Tuning a nanobody against an MIT domain-containing protein

The starting design is a nanobody that sits on a helical surface of an MIT domain-containing protein from Saprolegniaceae, mainly through its CDR3 loop. Every structure and binding change described here is computed, and none is measured.

The target sequence, possibly a single domain of the protein, is: MNYGEAMTLVETAVAAEERGQYERAAQEYFMAASALQSAVQSESSPKIQQLLVVKAQQVEQWATNLFAWLAEGQPGAPPLRM

The starting nanobody is: QVQLVESVGGLVQPGDSLRLSCAASGPGLSIKGMAWFRQVPGKEREFVSHINSDGSTKYADSVEGRFTISRDSAKRTVYLQMNTLAPEDTAAYYCAAAPVPLKGEPREVLYFSWGQGTLVTVSS

Folding the sequences together gives this model.
Amino acid sequence: MNYGEAMTLVETAVAAEERGQYERAAQEYFMAASALQSAVQSESSPKIQQLLVVKAQQVEQWATNLFAWLAEGQPGAPPLRM
Amino acid sequence: QVQLVESVGGLVQPGDSLRLSCAASGPGLSIKGMAWFRQVPGKEREFVSHINSDGSTKYADSVEGRFTISRDSAKRTVYLQMNTLAPEDTAAYYCAAAPVPLKGEPREVLYFSWGQGTLVTVSS
């Protein structure tokens, strides 16, 4: 999966989250983060590789925050994307 | 993509033991828990056991005392030691991975990756 396809997954996850579909969003964010990490292996530019790693870590953190909130029984408001 | 591969299951006699393993592979993986579920054909998948990265465990009542879950973080592998097997333990066993620790009920939606399943048959 290339960068563009991975970012389409991110956009899908954002849309699901905005609709309150938090279980779907968590799964899709994690899939997108995995896809971004895989895209590093097909990238030849070291600068672009680094941008992909940073983006993958950010998206993985969004997924992890949602999973943690879900695992705790959804206490209070959903976590913010930061 | 993260891939989970279970060991080959088996055909055993009541009272026998069997050990399953499940290895995780793939890039960028954050695994904070791993679990086993099982499914008898035509029935819902049911929770068996879970282990968190801190070593804490949870068991279904039906297997507690007979089954032991353990992990080898260096190999990203989870194990299920199944002792005193009975015909009711016959099922397909699925490995699963979670990105955060299990703190409450083991809901399937909390697991982001699943193995293909391995059949354990306990003959009577």
């Amino acid at each position: 999966m290339n960068y563009g396809e991975a970012m389409t997954l991110v956009e899908t996850a954002v849309a699901a989250e905005e609709r309150g579909q938090y279980e779907r969003a968590a799964q899709e964010y994690f899939m997108a983060a995995s896809a971004l990490q895989s895209a590093v292996q097909s990238e030849s530019s070291p600068k672009i590789q680094q941008l992909l790693v940073v983006k993958a870590q950010q998206v993985e953190q969004w997924a992890t925050n949602l999973f943690a909130w879900l695992a705790e029984g959804q206490p209070g408001a959903p976590p913010l994307r930061m | 993509q993260v891939q989970l591969v279970e060991s080959v299951g088996g055909l055993v006699q009541p009272g026998d033991s069997l050990r399953l393993s499940c290895a995780a592979s793939g890039p960028g993986l954050s695994i904070k828990g791993m679990a086993w579920f099982r499914q008898v054909p035509g029935k819902e998948r049911e929770f068996v056991s879970h282990i968190n990265s801190d070593g804490s465990t949870k068991y279904a009542d039906s297997v507690e005392g007979r089954f032991t879950i353990s992990r080898d973080s260096a190999k990203r592998t989870v194990y299920l030691q199944m002792n005193t097997l009975a015909p009711e333990d016959t099922a397909a066993y699925y490995c699963a991975a979670a990105p955060v620790p299990l703190k409450g009920e083991p809901r399937e939606v909390l697991y982001f990756s699943w193995g293909q399943g391995t059949l354990v048959t306990v003959s009577s």

Numbering runs sequentially along each chain and follows no antibody scheme. The binder's Pro99, Val100, Leu110 and Phe112 cover a nonpolar patch formed by target Phe30, Phe67, Ala68, Leu70 and Ala71. Binder Arg107 and Lys103 form salt bridges with target Glu23 and Glu72, respectively, and the CDR3 backbone hydrogen-bonds to target Gln27. Each step mutates the current lead, initially this design, and every mutated residue belongs to the binder.

What happens on changing Gly28 to Phe and Val100 to Met? Gly28, in CDR1, grazes target Gln37, while Val100 rests on target Phe67 and Ala68.

Result: Predicted affinity is far lower, and no reliable binding pose emerges. Either larger side chain could be crowding the interface.

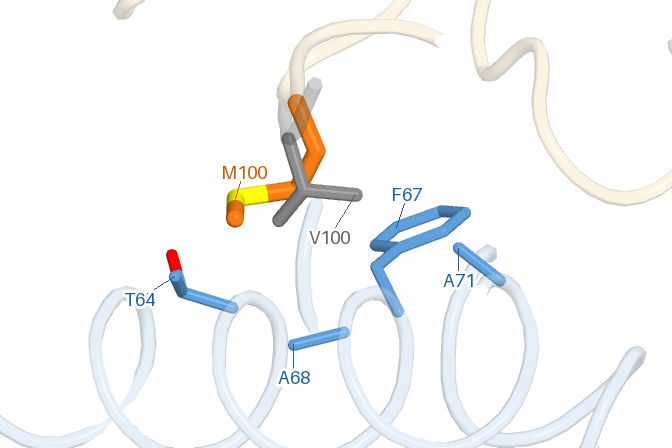
Val100 to Met, with the old side chain in gray, the new one in orange, and target Thr64, Phe67, Ala68 and Ala71 in blue. Only one of the repeated predictions is pictured each time, with dashes for its possible hydrogen bonds; a bond that most other predictions lack is treated as absent in the text.

How does CDR3 respond to Pro99 to Gly and Gly104 to Gln? Pro99 lies against target Phe30 and Phe67, and Gly104 just reaches target Ala71.

Result: The pair is strongly disfavored by the calculation, which cannot place the binder with confidence. Glycine may cost the loop both the stiffness and the nonpolar surface of proline.

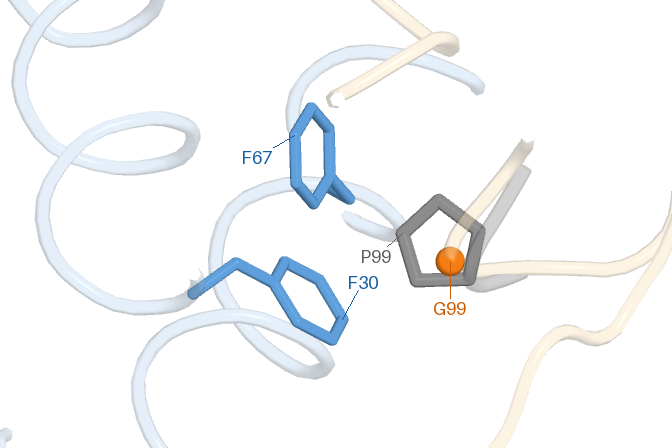
Pro99 to Gly beside target Phe30 and Phe67.

What about Pro99 to Leu with Val100 to Ile? Together, the original residues cover target Phe30, Phe67 and Ala68.

Result: This variant is predicted to bind much more weakly, and its pose is uncertain. Both replacements are nonpolar, which suggests that shape matters as well as hydrophobicity.

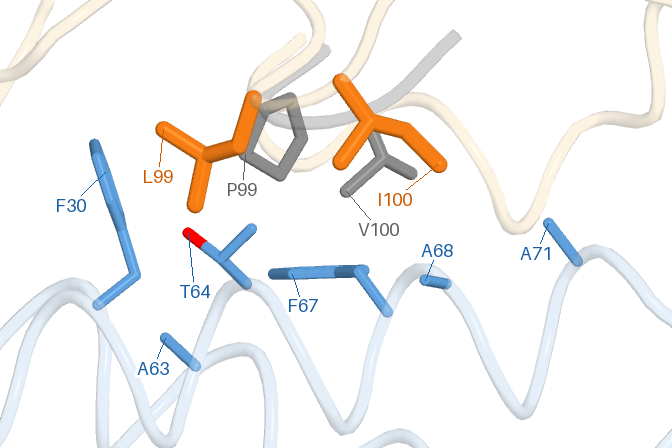
Pro99 to Leu and Val100 to Ile among target Phe30, Ala63, Thr64, Phe67, Ala68 and Ala71.

What follows from Ser30 to Pro and Val100 to Tyr? Binder Ser30, in CDR1, brushes target Phe30 and Glu60, and Val100 sits on target Phe67 and Ala68.

Result: The mutations are expected to hurt badly, and no dependable pose is found. Proline might distort CDR1, or tyrosine might be too large for valine's place.

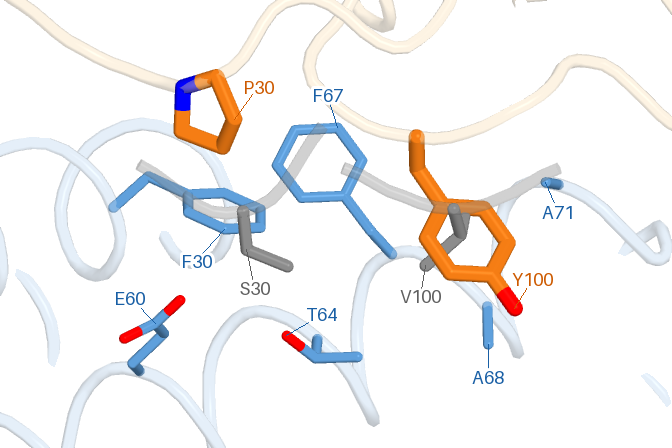
Ser30 to Pro and Val100 to Tyr near target Phe30, Glu60, Phe67 and Ala68.

How do Gly28 to Asn and Val109 to Ala fare? Gly28 skims target Gln37, while Val109 packs against target Glu23 and hydrogen-bonds through its backbone to target Gln27.

Result: Predicted affinity is higher, and this becomes the current lead. Both new residues keep the old contacts, so the contacts do not explain the gain.

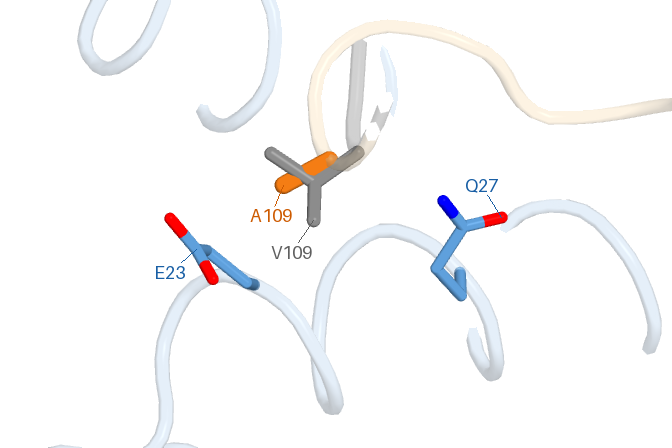
Val109 to Ala beside target Glu23 and Gln27.

What is the effect of Leu110 to Arg and Tyr111 to Phe? Leu110 leans on target Leu70 and Ala71, and the Tyr111 backbone hydrogen-bonds to target Gln27.

Result: The step is computed to be highly unfavorable and leaves the pose unresolved. A charge on a nonpolar surface is a plausible cause, though the loss of the tyrosine hydroxyl is not tested separately.

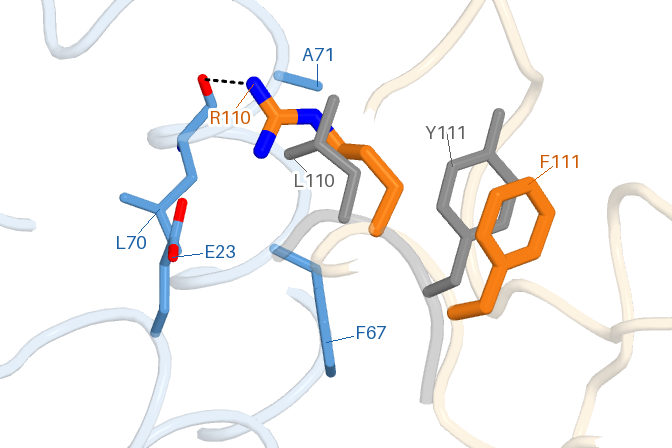
Leu110 to Arg and Tyr111 to Phe with target Glu23, Phe67, Leu70 and Ala71.

What do Val100 to Thr and Phe112 to Tyr do? Val100 contacts target Phe67 and Ala68, and Phe112 meets target Phe30.

Result: The variant is predicted to bind more weakly. The same contacts persist, but each mutation brings a hydroxyl toward a nonpolar patch, where shedding water may go unrewarded.

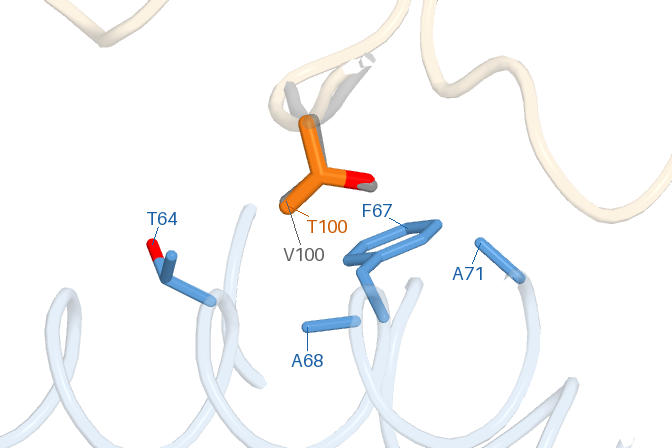
Val100 to Thr against target Thr64, Phe67, Ala68 and Ala71.

How does CDR1 take Leu29 to Phe and Ser30 to Met? In the current lead, Leu29 nestles among target Phe30, Ser34, Gln37 and Glu60, and the Ser30 backbone hydrogen-bonds to that glutamate.

Result: Predicted affinity is lower. Binder Phe29 finds no lasting contact and Met30 only grazes target Glu60, although binder Phe112 gains contact with target Phe67. A rigid ring may fit leucine's niche poorly, and the lost hydrogen bond may also count.

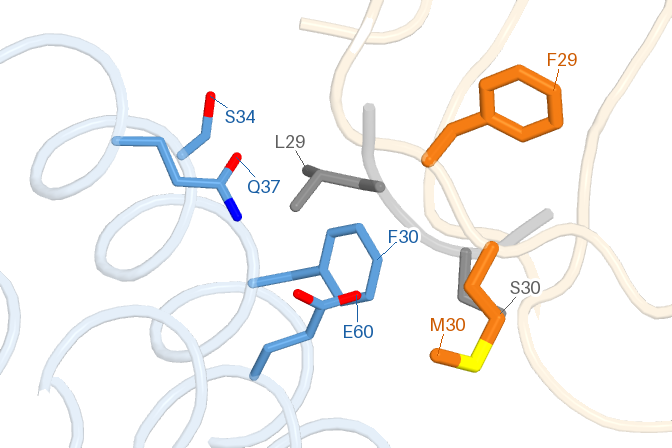
Leu29 to Phe and Ser30 to Met near target Phe30, Ser34, Gln37 and Glu60.

What comes of Pro99 to Ala with Phe112 to Trp? Both original residues touch target Phe30, and Pro99 also meets target Phe67.

Result: The calculation strongly disfavors the pair and yields no trustworthy pose. A looser loop, an oversized ring or both could be responsible.

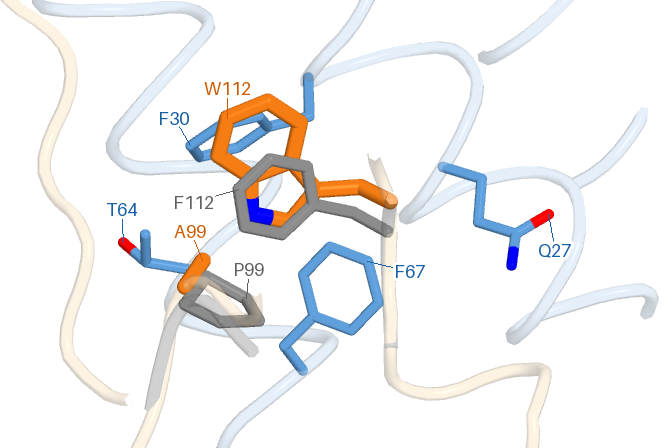
Pro99 to Ala and Phe112 to Trp with target Gln27, Phe30, Thr64 and Phe67.

What does Leu29 to Met do alone? The leucine lies among target Phe30, Ser34, Gln37 and Glu60.

Result: The variant is predicted to bind more tightly and takes over as the current lead. Methionine keeps those neighbors and adds target Ala33, probably because its flexible, unbranched chain reaches further into the niche.

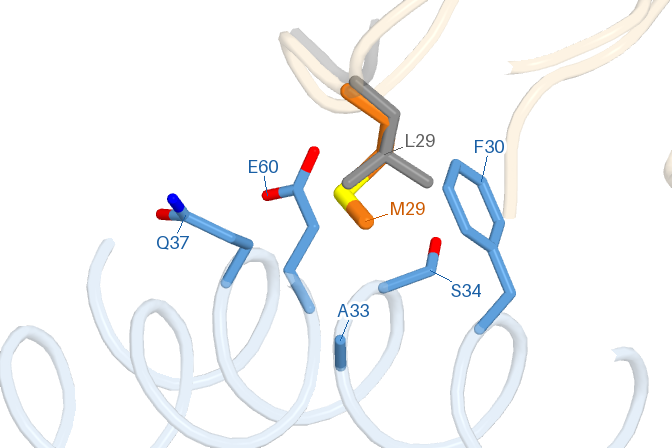
Leu29 to Met among target Phe30, Ala33, Ser34, Gln37 and Glu60.

How does Pro27 to Glu combine with Pro99 to Ala? Pro27, in CDR1, lightly touches target Ser34, Gln37 and Ser38, while Pro99 rests on target Phe30 and Phe67.

Result: Predicted affinity is much lower. Binder Glu27 hydrogen-bonds to both target serines and Ala99 still meets both rings, so the contacts offer no clear explanation. Every variant lacking Pro99 has fared badly, hinting that it shapes the loop, but it is never changed alone.

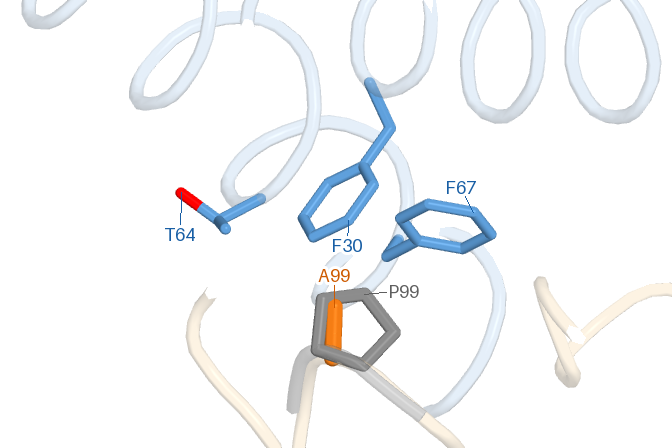
Pro99 to Ala beside target Phe30, Thr64 and Phe67.

What happens with Lys103 to Ala and Phe112 to Gly? Lys103 forms a salt bridge with target Glu72, and Phe112 lies against target Phe30.

Result: The step is computed to be favorable, and both mutations are carried forward. Ala103 has no stable contact, and Gly112 only skims target Gln27, Phe30 and Phe67. Elsewhere, the backbones of binder Gln1 and Val2 gain hydrogen bonds to target Ser38 and Ser34, respectively, and binder Pro27 settles against that Ser34. Trimming the side chains may let the nanobody reseat itself.

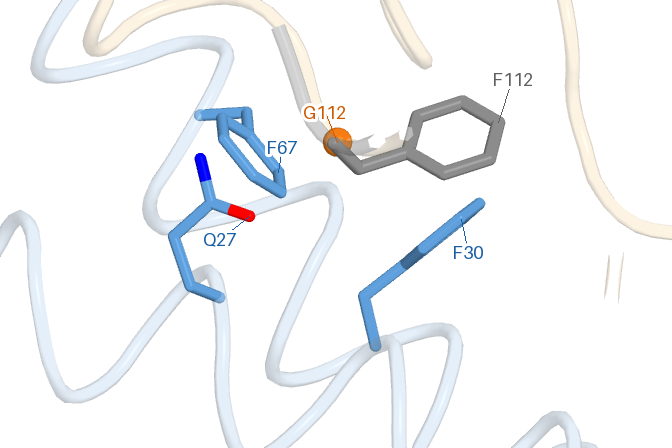
Phe112 to Gly near target Gln27, Phe30 and Phe67.

What about Ser30 to Val and Val100 to Phe? The Ser30 backbone bonds to target Glu60, and Val100 now touches target Thr64, Phe67 and Ala68.

Result: Binding is predicted to be far weaker, with no well-defined pose. This fits a size limit at position 100, although the CDR1 mutation may contribute.

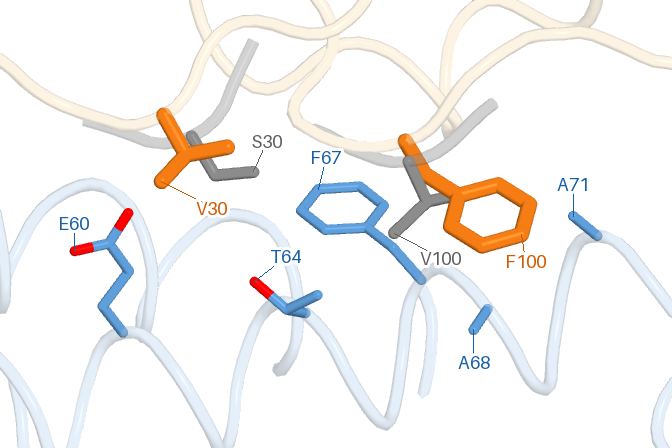
Ser30 to Val and Val100 to Phe with target Glu60, Thr64, Phe67, Ala68 and Ala71.

How do Val100 to Asn and Arg107 to Tyr fare? Val100 sits on target Thr64, Phe67 and Ala68, and Arg107 pairs with target Glu23.

Result: They are expected to hurt greatly, and the binder cannot be placed reliably. Asparagine probably suits the nonpolar patch poorly, and tyrosine cannot form the salt bridge.

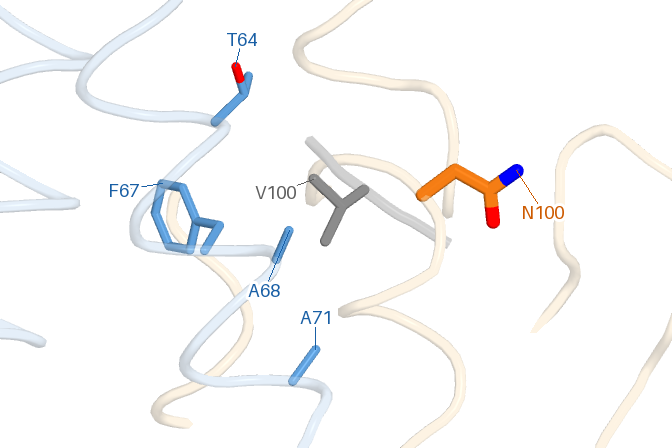
Val100 to Asn, laid onto the earlier design's pose, with target Thr64, Phe67, Ala68 and Ala71.

What follows from Ser30 to Glu and Ser113 to Arg? Ser30 makes its backbone hydrogen bond to target Glu60, while Ser113, in CDR3, brushes target Phe30.

Result: The pair is computed to be very unfavorable. Arg113 lies against target Phe30 and hydrogen-bonds to target Ser34, but Glu30 only grazes target Phe30 and Glu60, and the contacts gained by binder Gln1, Val2 and Pro27 disappear. The glutamates may repel each other, and arginine may displace the binder's N-terminus.

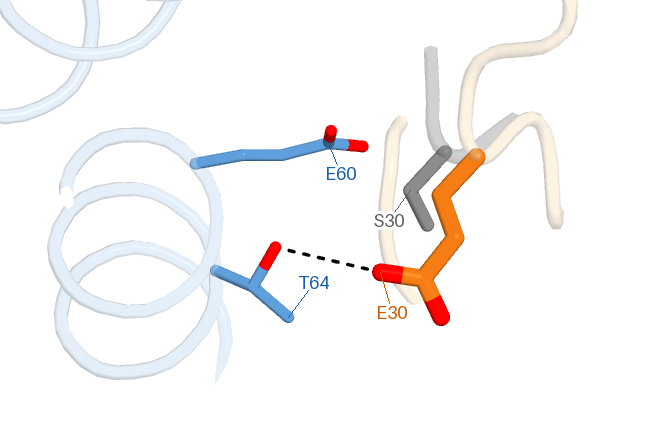
Ser30 to Glu beside target Glu60 and Thr64.

What is the effect of Pro27 to Leu and Gly112 to Val? Pro27 rests on target Ser34 and Gln37, and Gly112 just reaches target Gln27, Phe30 and Phe67.

Result: The step is favored by the calculation, and both mutations are kept. Val112 packs against target Phe30 and Phe67, while Leu27 makes no persistent contact and the hydrogen bonds from binder Gln1 and Val2 are lost. The new nonpolar packing may outweigh those losses, though neither mutation is isolated.

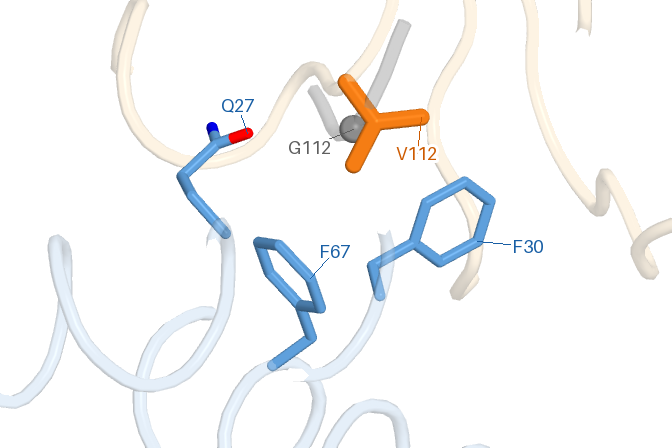
Gly112 to Val beside target Gln27, Phe30 and Phe67.

The best design overall carries Pro27 to Leu, Gly28 to Asn, Leu29 to Met, Lys103 to Ala, Val109 to Ala and Phe112 to Val, the last by way of glycine. Its interface is modelled with confidence, and it is predicted to bind far more tightly than the start.

Its sequence is: QVQLVESVGGLVQPGDSLRLSCAASGLNMSIKGMAWFRQVPGKEREFVSHINSDGSTKYADSVEGRFTISRDSAKRTVYLQMNTLAPEDTAAYYCAAAPVPLAGEPREALYVSWGQGTLVTVSS

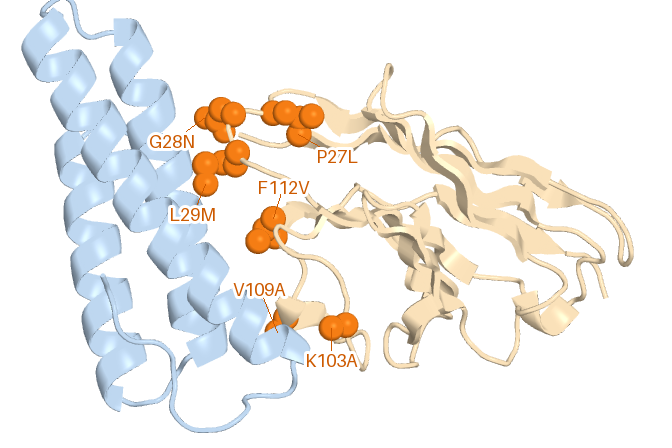
The whole final complex, with the target in pale blue, the binder in pale orange and the side chains that differ from the start as orange spheres.

Against this target, the predictions favor compact nonpolar side chains around target Phe30 and Phe67, supplied by binder Pro99, Val100 and Val112, with Leu110 covering target Leu70 and Ala71. In CDR1 they favor a flexible methionine at position 29, the only mutation tested alone, beside Asn28, which rests on target Gln37. Polar contacts frame this core: binder Arg107 pairs with target Glu23 and bonds to the backbone of target Leu70, the backbones of binder Ala109 and Tyr111 bond to target Gln27, and that of binder Ser30 bonds to target Glu60. The salt bridge to target Glu72 appears dispensable.

On the less certain evidence of paired mutations, the predictions disfavor replacing binder Pro99, Ser30 or Arg107, making position 100 larger or polar, placing an aromatic ring at 29 or a charge at 110, and putting tyrosine or tryptophan at 112.